Building a binder for a putative restriction endonuclease domain from Cytophagales

The target is a putative restriction endonuclease domain-containing protein from Cytophagales, and the sequence used here may be only one domain of it. The binder is a 63-residue minibinder made of three helices. Both sequences are numbered from the first residue shown.

Target sequence: MTAFTEQIDAEAEYLLERGKPMPSKNHSKLESRLARLLGNDYEEKYDIYVELSLELNTGRATPDLCLFTPEVSDWLEDEIRVKNAPLGVIEIVSPKQSTQELVDKLDLYFGAGVLSCWIVIPTFKMINIFHTKHDYKTFMNGELLDEKLGIRLNLEEVFK

Starting binder sequence: MREEELEEFKKEAFEELVEFLREGYSEENVRAVGRRIAKIKDPIIRLEVALFILEVIEILRQR

This is the structural model for those sequences.
Amino acid sequence: MTAFTEQIDAEAEYLLERGKPMPSKNHSKLESRLARLLGNDYEEKYDIYVELSLELNTGRATPDLCLFTPEVSDWLEDEIRVKNAPLGVIEIVSPKQSTQELVDKLDLYFGAGVLSCWIVIPTFKMINIFHTKHDYKTFMNGELLDEKLGIRLNLEEVFK
Amino acid sequence: MREEELEEFKKEAFEELVEFLREGYSEENVRAVGRRIAKIKDPIIRLEVALFILEVIEILRQR
């Protein structure tokens, strides 16, 4: 009973998370570019994941990108729901998201011990880096700096 | 009272930003709006204003 119910719940959540909201062309392009730019300079410092399903103690989430401490891959053993909190998450805003949805994600991530959450708004070429729900910096040009993660990016390269 | 003041601030900000975009929808004007949004000190109000303006931009793009 419980195992069957958990399997159905997982499939339903997967469909909901992936089918809502639909990724736009700009969302998809930016997600790929951020993964490449971060990988170019930070691959040895962070393992970088796209669309990784998390089961944190604060709830379930699938951030657009997330960053973990590196580990050696075991390609024979796979994991569907990662329970460890990432060091950083990146969320690219979708057109239909509400403020409450973003606030709930901030609470979910910081409550689980995530150090930084980026809220990316492609239309404004804007990245907001939160270190707590109420402590953040906004970047729209030049060099982005996340002091908690030690990450620097050139916003002209991100939004090219 | 505090809630009422917040709603008036959002209303005034929305009206100014919407009017600015109606006068000329362009990358340059959208960037200018983004810079004004970035100056909002309260992070939750900033996100709320940003999301609302994104909705307005969708409407303007359909014209």

All structures and outcomes here are computed: modelled interface scores, not measured affinities, decide whether a variant counts as better or worse.

In the starting model, the binder's second and third helices face the target, and the first has no steady contact with it. The site mixes greasy and polar surface. On the second helix, V30 and I37 rest against the target's F124, E27 forms a salt bridge with its K125, and R35 lies against its M140. R31 hydrogen-bonds to the backbone of F124 and M140. On the third helix, P43 and L47 meet the target's F130, R46 reaches Y136 and T138, E48 and L51 sit by T99, and L54 covers I121, T123 and F124. Each variant below is built on the incumbent, the best design so far.

The first variant carries R46N. In the third helix, R46 hydrogen-bonds to the target's Y136 and T138 and lies against Y136. The thing to know about R46N is that it is predicted to strengthen the interaction with the target, so it becomes the incumbent. N46 keeps Y136, both as a hydrogen-bond partner and as a neighbor, and exchanges T138 for N128. A likely reason is that a short, neutral, polar side chain suits these polar neighbors without needing a charge.

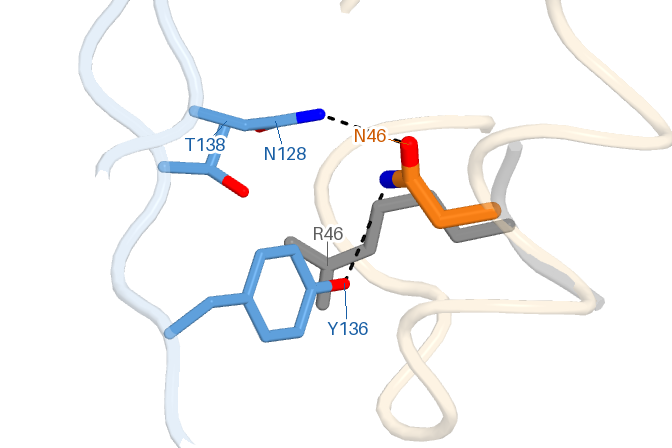
Close-up of R46N with the target's N128, Y136 and T138; the old side chain is gray, the new one orange and the target's residues blue. Here and below, any dashes link polar atoms that lie close in one sampled model; the text counts only contacts that most of the models share.

The next variant combines F20E, R31L and L51M. F20, on the first helix, has no steady target contact. R31 hydrogen-bonds to the backbone of F124 and M140 and lies along K125, while L51 touches S98, T99 and L102. With these three mutations, the binder may well bind the target more avidly, by prediction, and the trio is carried forward. L31 now rests on F124 and K125, and M51 reaches V93, Q97 and L102. E20 still touches nothing on the target. Replacing a positive charge beside K125 with a greasy side chain may help, but the three contributions cannot be separated.

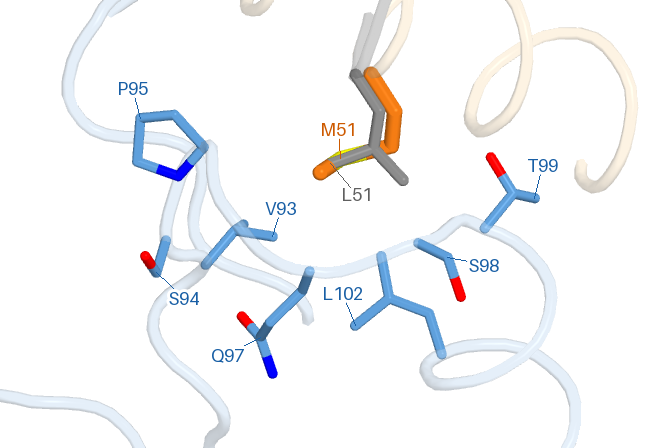
Close-up of L51M with the target's V93, S94, P95, Q97, S98, T99 and L102.

A50T comes next, alone. A50 faces the target from the third helix but only grazes I121 and F124. In terms of predicted binding, A50T is neither a clear gain nor a clear loss relative to the incumbent, which stays as it was. T50 makes fuller contact with the same two residues, and M51 picks up T99. Threonine is only slightly larger than alanine, which may be why it fits without much effect.

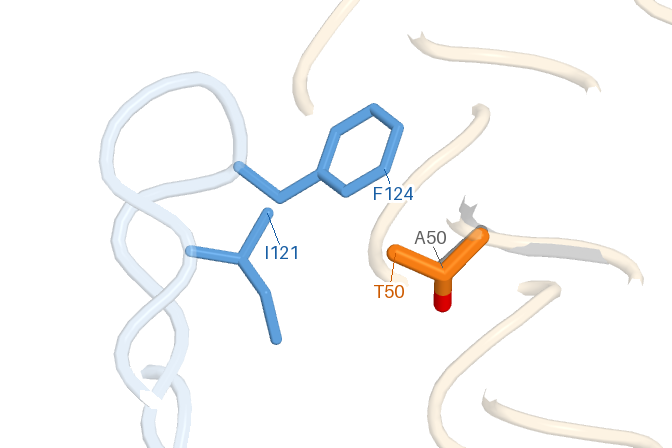
Close-up of A50T with the target's I121 and F124.

Another variant brings together A38M, I44W and E58M. A38, near the end of the second helix, touches T138 and M140. I44 grazes V103 and K133, and E58 lies against P95. It seems that this variant binds the target far less strongly than the incumbent, according to the model, and it is dropped. The model settles on no reliable placement for it, so there are no new contacts to interpret. All three mutations add bulk or greasy surface, which may crowd the interface, but none can be singled out.

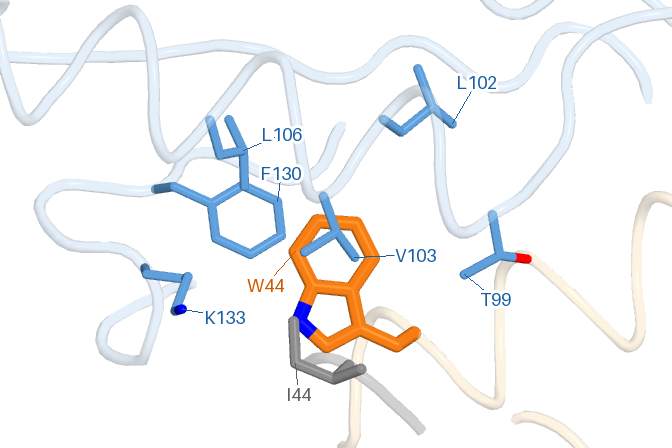
Close-up of I44W with the target's T99, L102, V103, L106, F130 and K133.

V30K and E48K are tried together. V30 sits against T123 and F124, and E48 against T99. The thing to know about V30K with E48K is that the pair is predicted to weaken the interaction with the target greatly, so the incumbent stays. K30 only skims T123 and F124, whereas K48 still touches T99. L47 loses L102, though M51 gains T99. A charged lysine is probably a poor match for the greasy face of F124, but the share due to E48K is unknown.

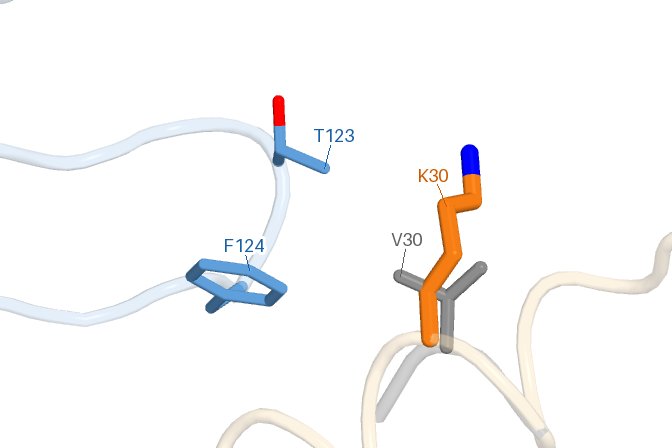
Close-up of V30K with the target's T123 and F124.

R35D, P43L and L54F follow as a set. R35 rests on M140; P43 touches F130, H134 and Y136; L54 covers P95, I121, T123 and F124. With this set, the binder may well bind the target much less avidly, the model suggests, and the incumbent is kept. D35 still meets M140, but L43 loses H134. F54 spreads to V93, S94 and P122 while giving up F124. Elsewhere, I37 loses M126, L47 loses L102, and N46 loses its hydrogen bond to N128. The larger phenylalanine may disturb its surroundings, though the other two mutations could share the blame.

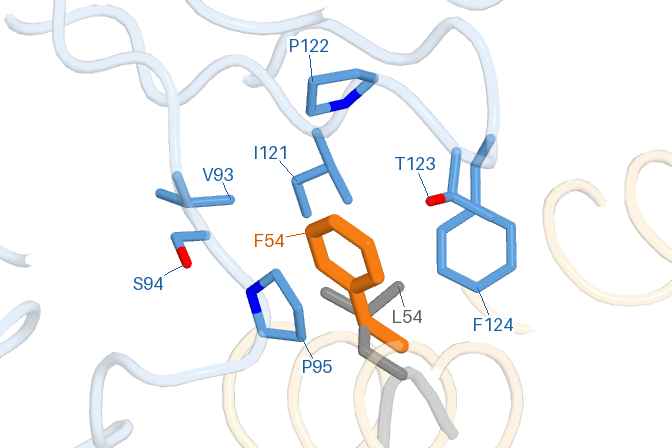
Close-up of L54F with the target's V93, S94, P95, I121, P122, T123 and F124.

The next variant pairs L31V with E48D. L31 lies on F124 and K125, and E48 on T99. In terms of predicted binding, L31V with E48D is a step backward from the incumbent, which remains. V31 keeps K125 but loses F124, and A38 loses M140. D48 stays against T99 and adds a hydrogen bond to it, and E27 adds contact with K125. Valine is shorter than leucine, so it may fall short of F124; still, the pair was changed together.

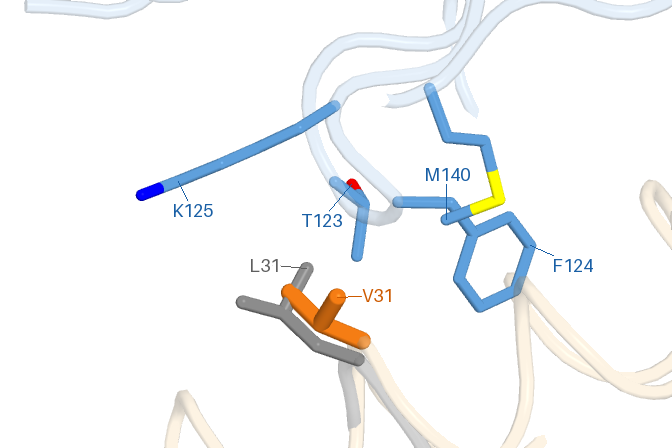
Close-up of L31V with the target's T123, F124, K125 and M140.

Position 31 changes again, as L31F with I40V. L31 again starts on F124 and K125, while I40, in the loop between the helices, hydrogen-bonds to Y136 through its backbone. It seems that the L31F and I40V variant binds the target less strongly than the incumbent, on the model's estimate, so it is set aside. F31 keeps K125 but not F124, and E58 loses P95. V40 keeps the backbone hydrogen bond. Perhaps phenylalanine is too bulky to settle against F124 here, although I40V may also contribute.

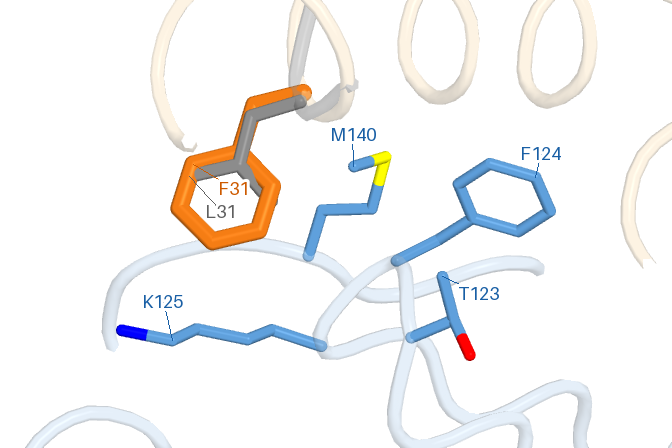
Close-up of L31F with the target's T123, F124, K125 and M140.

A50T returns, now with F9Y. F9 is on the first helix, without steady target contact, and A50 still only grazes I121 and F124. The thing to know about F9Y with A50T is that the pair is predicted to strengthen the interaction with the target, and it becomes the incumbent. T50 again settles on I121 and F124, E27 adds contact with K125, and E48 gains a hydrogen bond to T99. Against that, V30 loses T123, I37 loses M126, and E58 loses P95. A50T alone was about level on this same background, so F9Y appears to matter, alone or in combination. Y9 touches nothing on the target, and the contacts do not explain how it would help.

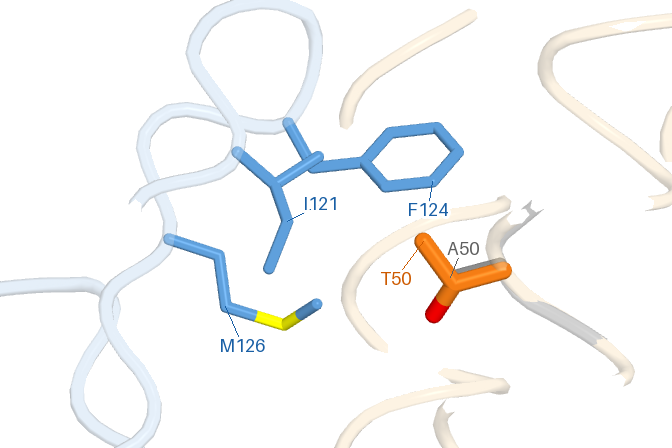
Close-up of A50T with the target's I121, F124 and M126.

D42V, L47F and L54I go in together. D42, in the loop, brushes Y136; L47 sits on F130; and L54 covers P95, I121, T123 and F124. With these mutations, the binder may well bind the target less avidly, as modelled, and the incumbent holds. F47 reaches T99, L102, V103, L106, I119 and F130, but I54 keeps only P95 and T123. V42 still just brushes Y136. M51 gains P95, A38 loses M140, and the hydrogen bonds from N46 to N128 and from E48 to T99 disappear. The wide reach of the larger F47 evidently does not make up for the whole change, though no single mutation can be blamed.

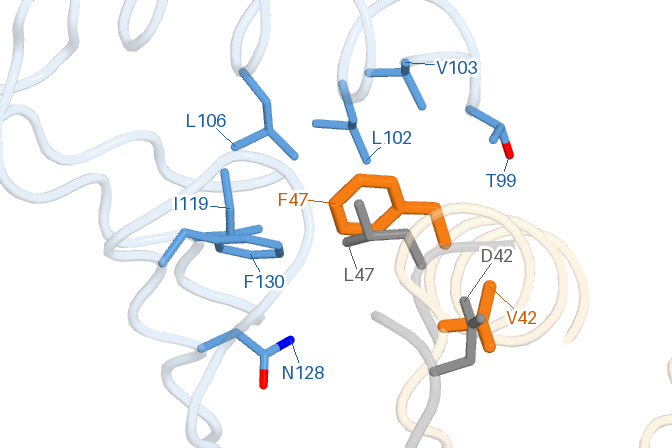
Close-up of L47F and D42V with the target's T99, L102, V103, L106, I119, N128 and F130.

A quieter-looking set is V30I, K41P and E48D. V30 rests on F124, K41 grazes Y136 from the loop, and E48 touches and hydrogen-bonds to T99. In terms of predicted binding, this set is neither a clear gain nor a clear loss relative to the incumbent, which stays. I30, P41 and D48 keep the contacts of the residues they replace, and I44 gains V103. Isoleucine is as greasy as valine, and aspartate carries the same charge as glutamate, which may explain the small effect.

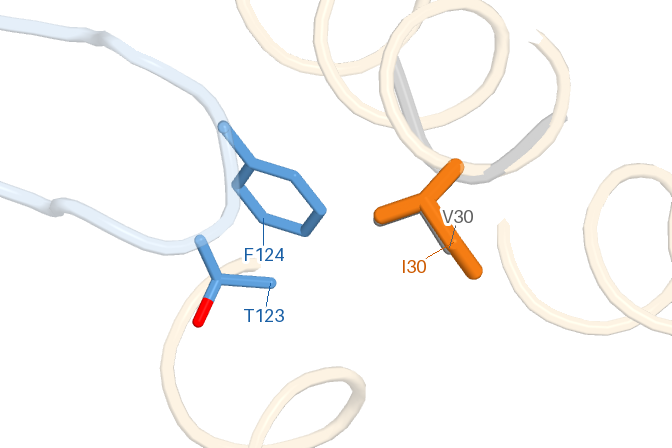
Close-up of V30I with the target's T123 and F124.

R35E is now joined to K41P. R35 lies against M140, and K41 grazes Y136. It seems that the R35E and K41P variant binds the target about as strongly as the incumbent, by prediction, so nothing is carried forward. E35 keeps M140 and adds a hydrogen bond to N141, while P41 still grazes Y136. Contact with uncharged M140 may not depend much on the sign of the charge.

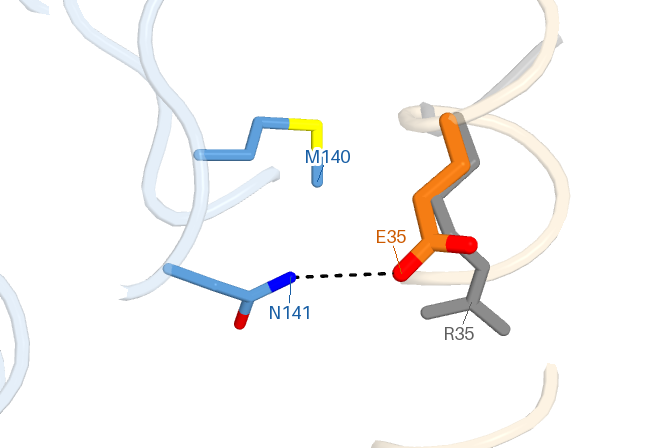
Close-up of R35E with the target's M140 and N141.

V30I and R35E are then combined, starting from V30 on F124 and R35 on M140. The thing to know about this pair is that it is predicted to leave the interaction with the target about as it was, and the incumbent stays. I30 and E35 hold the original contacts, and M51 gains P95. The hydrogen bond to N141 is absent. Keeping a greasy residue at 30 probably matters more than which one it is.

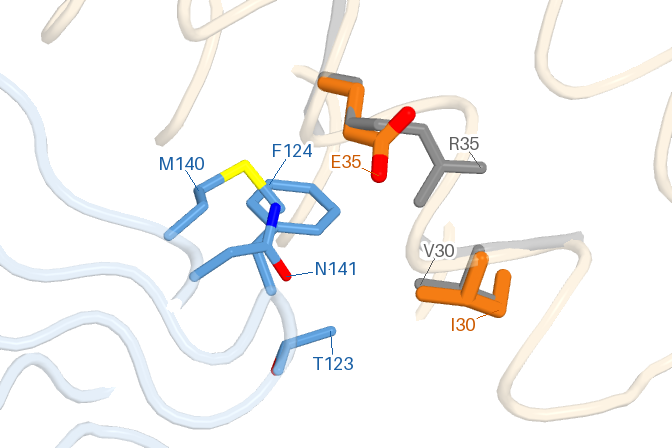
Close-up of V30I and R35E with the target's T123, F124, M140 and N141.

R35E is also tried alone, again replacing an arginine that lies on M140. With R35E, the binder may well bind the target much as before, according to the model, and the incumbent is unchanged. E35 simply keeps M140. This isolates the mutation: reversing the charge here has little predicted effect.

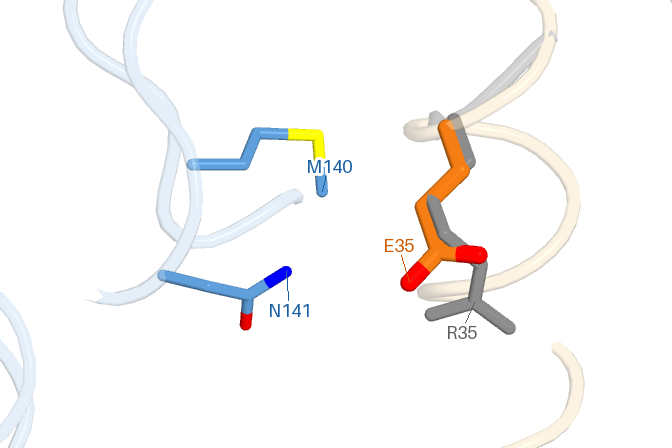
Close-up of R35E with the target's M140 and N141.

G34Y and L47S make the next pair. G34, in the second helix, grazes F124, M126 and M140, while L47 sits on F130. In terms of predicted binding, G34Y with L47S is a large step backward from the incumbent, which remains. The model gives no trustworthy placement, so the new contacts cannot be read. Tyrosine adds much bulk where glycine had none, and serine removes greasy surface beside F130; either could be responsible.

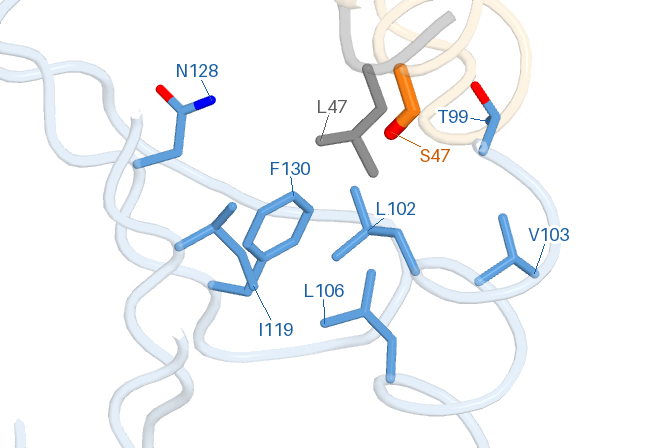
Close-up of L47S with the target's T99, L102, V103, L106, I119, N128 and F130.

G34I tests position 34 by itself, replacing the same glycine that grazes F124, M126 and M140. It seems that the G34I variant binds the target far less strongly than the incumbent, as computed, and it is rejected. I34 gains firm contact with F124 and M140, but V30 loses F124, and L31 loses both F124 and K125. The added bulk probably pushes neighboring side chains out of place.

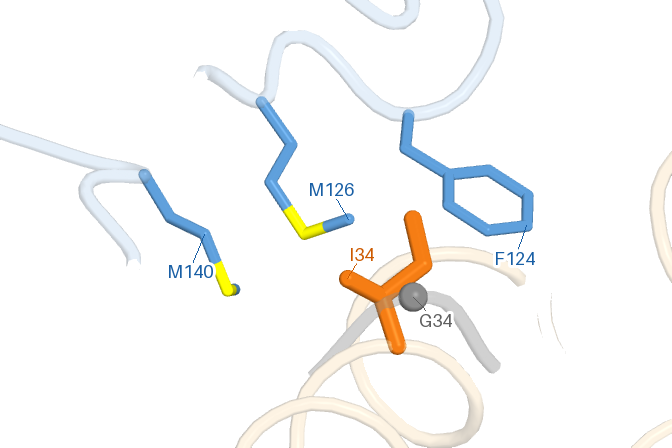
Close-up of G34I with the target's F124, M126 and M140.

A smaller change at 34 appears in E27D, G34A and E58M. E27 touches K125 and forms a salt bridge with it, G34 grazes its three neighbors, and E58 grazes P95. The thing to know about this trio is that it is predicted to leave the interaction with the target roughly alone, so the incumbent stays. D27 keeps the salt bridge, A34 rests on F124 and M140, and M58 reaches P95 and K96. Alanine's small size may let it fit where isoleucine does not.

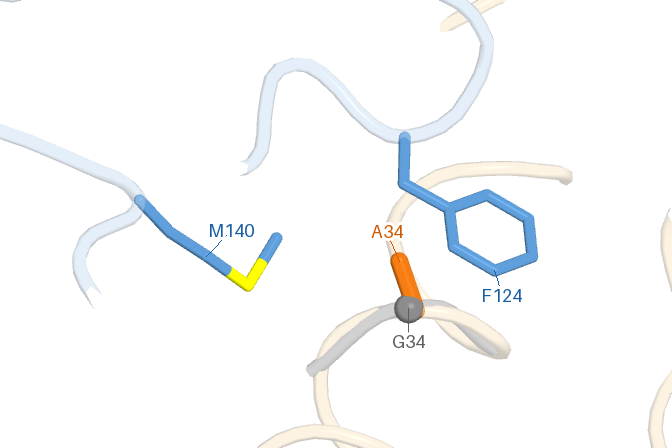
Close-up of G34A with the target's F124 and M140.

Y25F and V30I form the last variant. Y25, in the loop before the second helix, has no steady target contact, and V30 rests on F124. With this pair, the binder may well bind the target just as before, the prediction suggests, and the incumbent is kept. I30 touches T123 as well as F124, I57 gains F124, and F25 still touches nothing. Valine and isoleucine are close enough in character that a small effect is unsurprising.

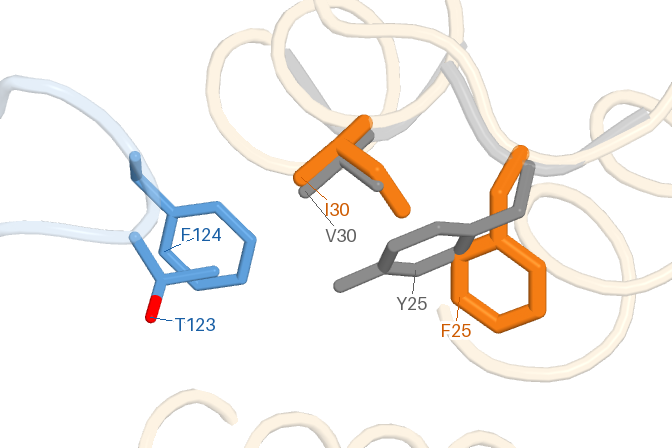
Close-up of V30I and Y25F with the target's T123 and F124.

The overall best is therefore the variant that added F9Y and A50T to R46N, F20E, R31L and L51M. It is predicted to be far better than the starting design, and its modelled interface is confident.

Final binder sequence: MREEELEEYKKEAFEELVEELREGYSEENVLAVGRRIAKIKDPIINLEVTMFILEVIEILRQR

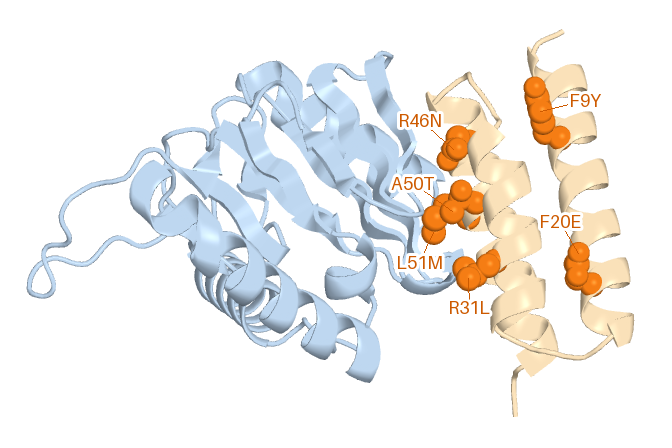
The whole final complex, with the target in pale blue, the binder in pale orange and the side chains that differ from the start as orange spheres.

What does this target want from a binder? The predictions favor a greasy second-helix surface against F124. Position 30 accepts valine or isoleucine, while lysine appeared only in a much weaker pair. Position 31 favors leucine: valine and phenylalanine both lost F124, though each came with another mutation. Position 34 needs to stay small. Isoleucine alone was costly, whereas alanine was tolerated in company. Position 27 favors an acid that can pair with K125. Position 35 is forgiving, since arginine and glutamate performed alike.

On the third helix, position 46 favors asparagine over arginine beside N128 and Y136. Position 48 suits an acid near T99, and position 50 accepts threonine against I121 and F124. Leucine remains the safest choice at 47 and 54, because every replacement came in a weaker variant, though always with other mutations. Methionine at 51 belongs to the best design, but its own effect was never isolated. The predictions advise against bulk at 34 and a positive charge facing F124, and they warn that more contacts do not guarantee a better design. F9Y is a reminder that a residue away from the interface may still matter.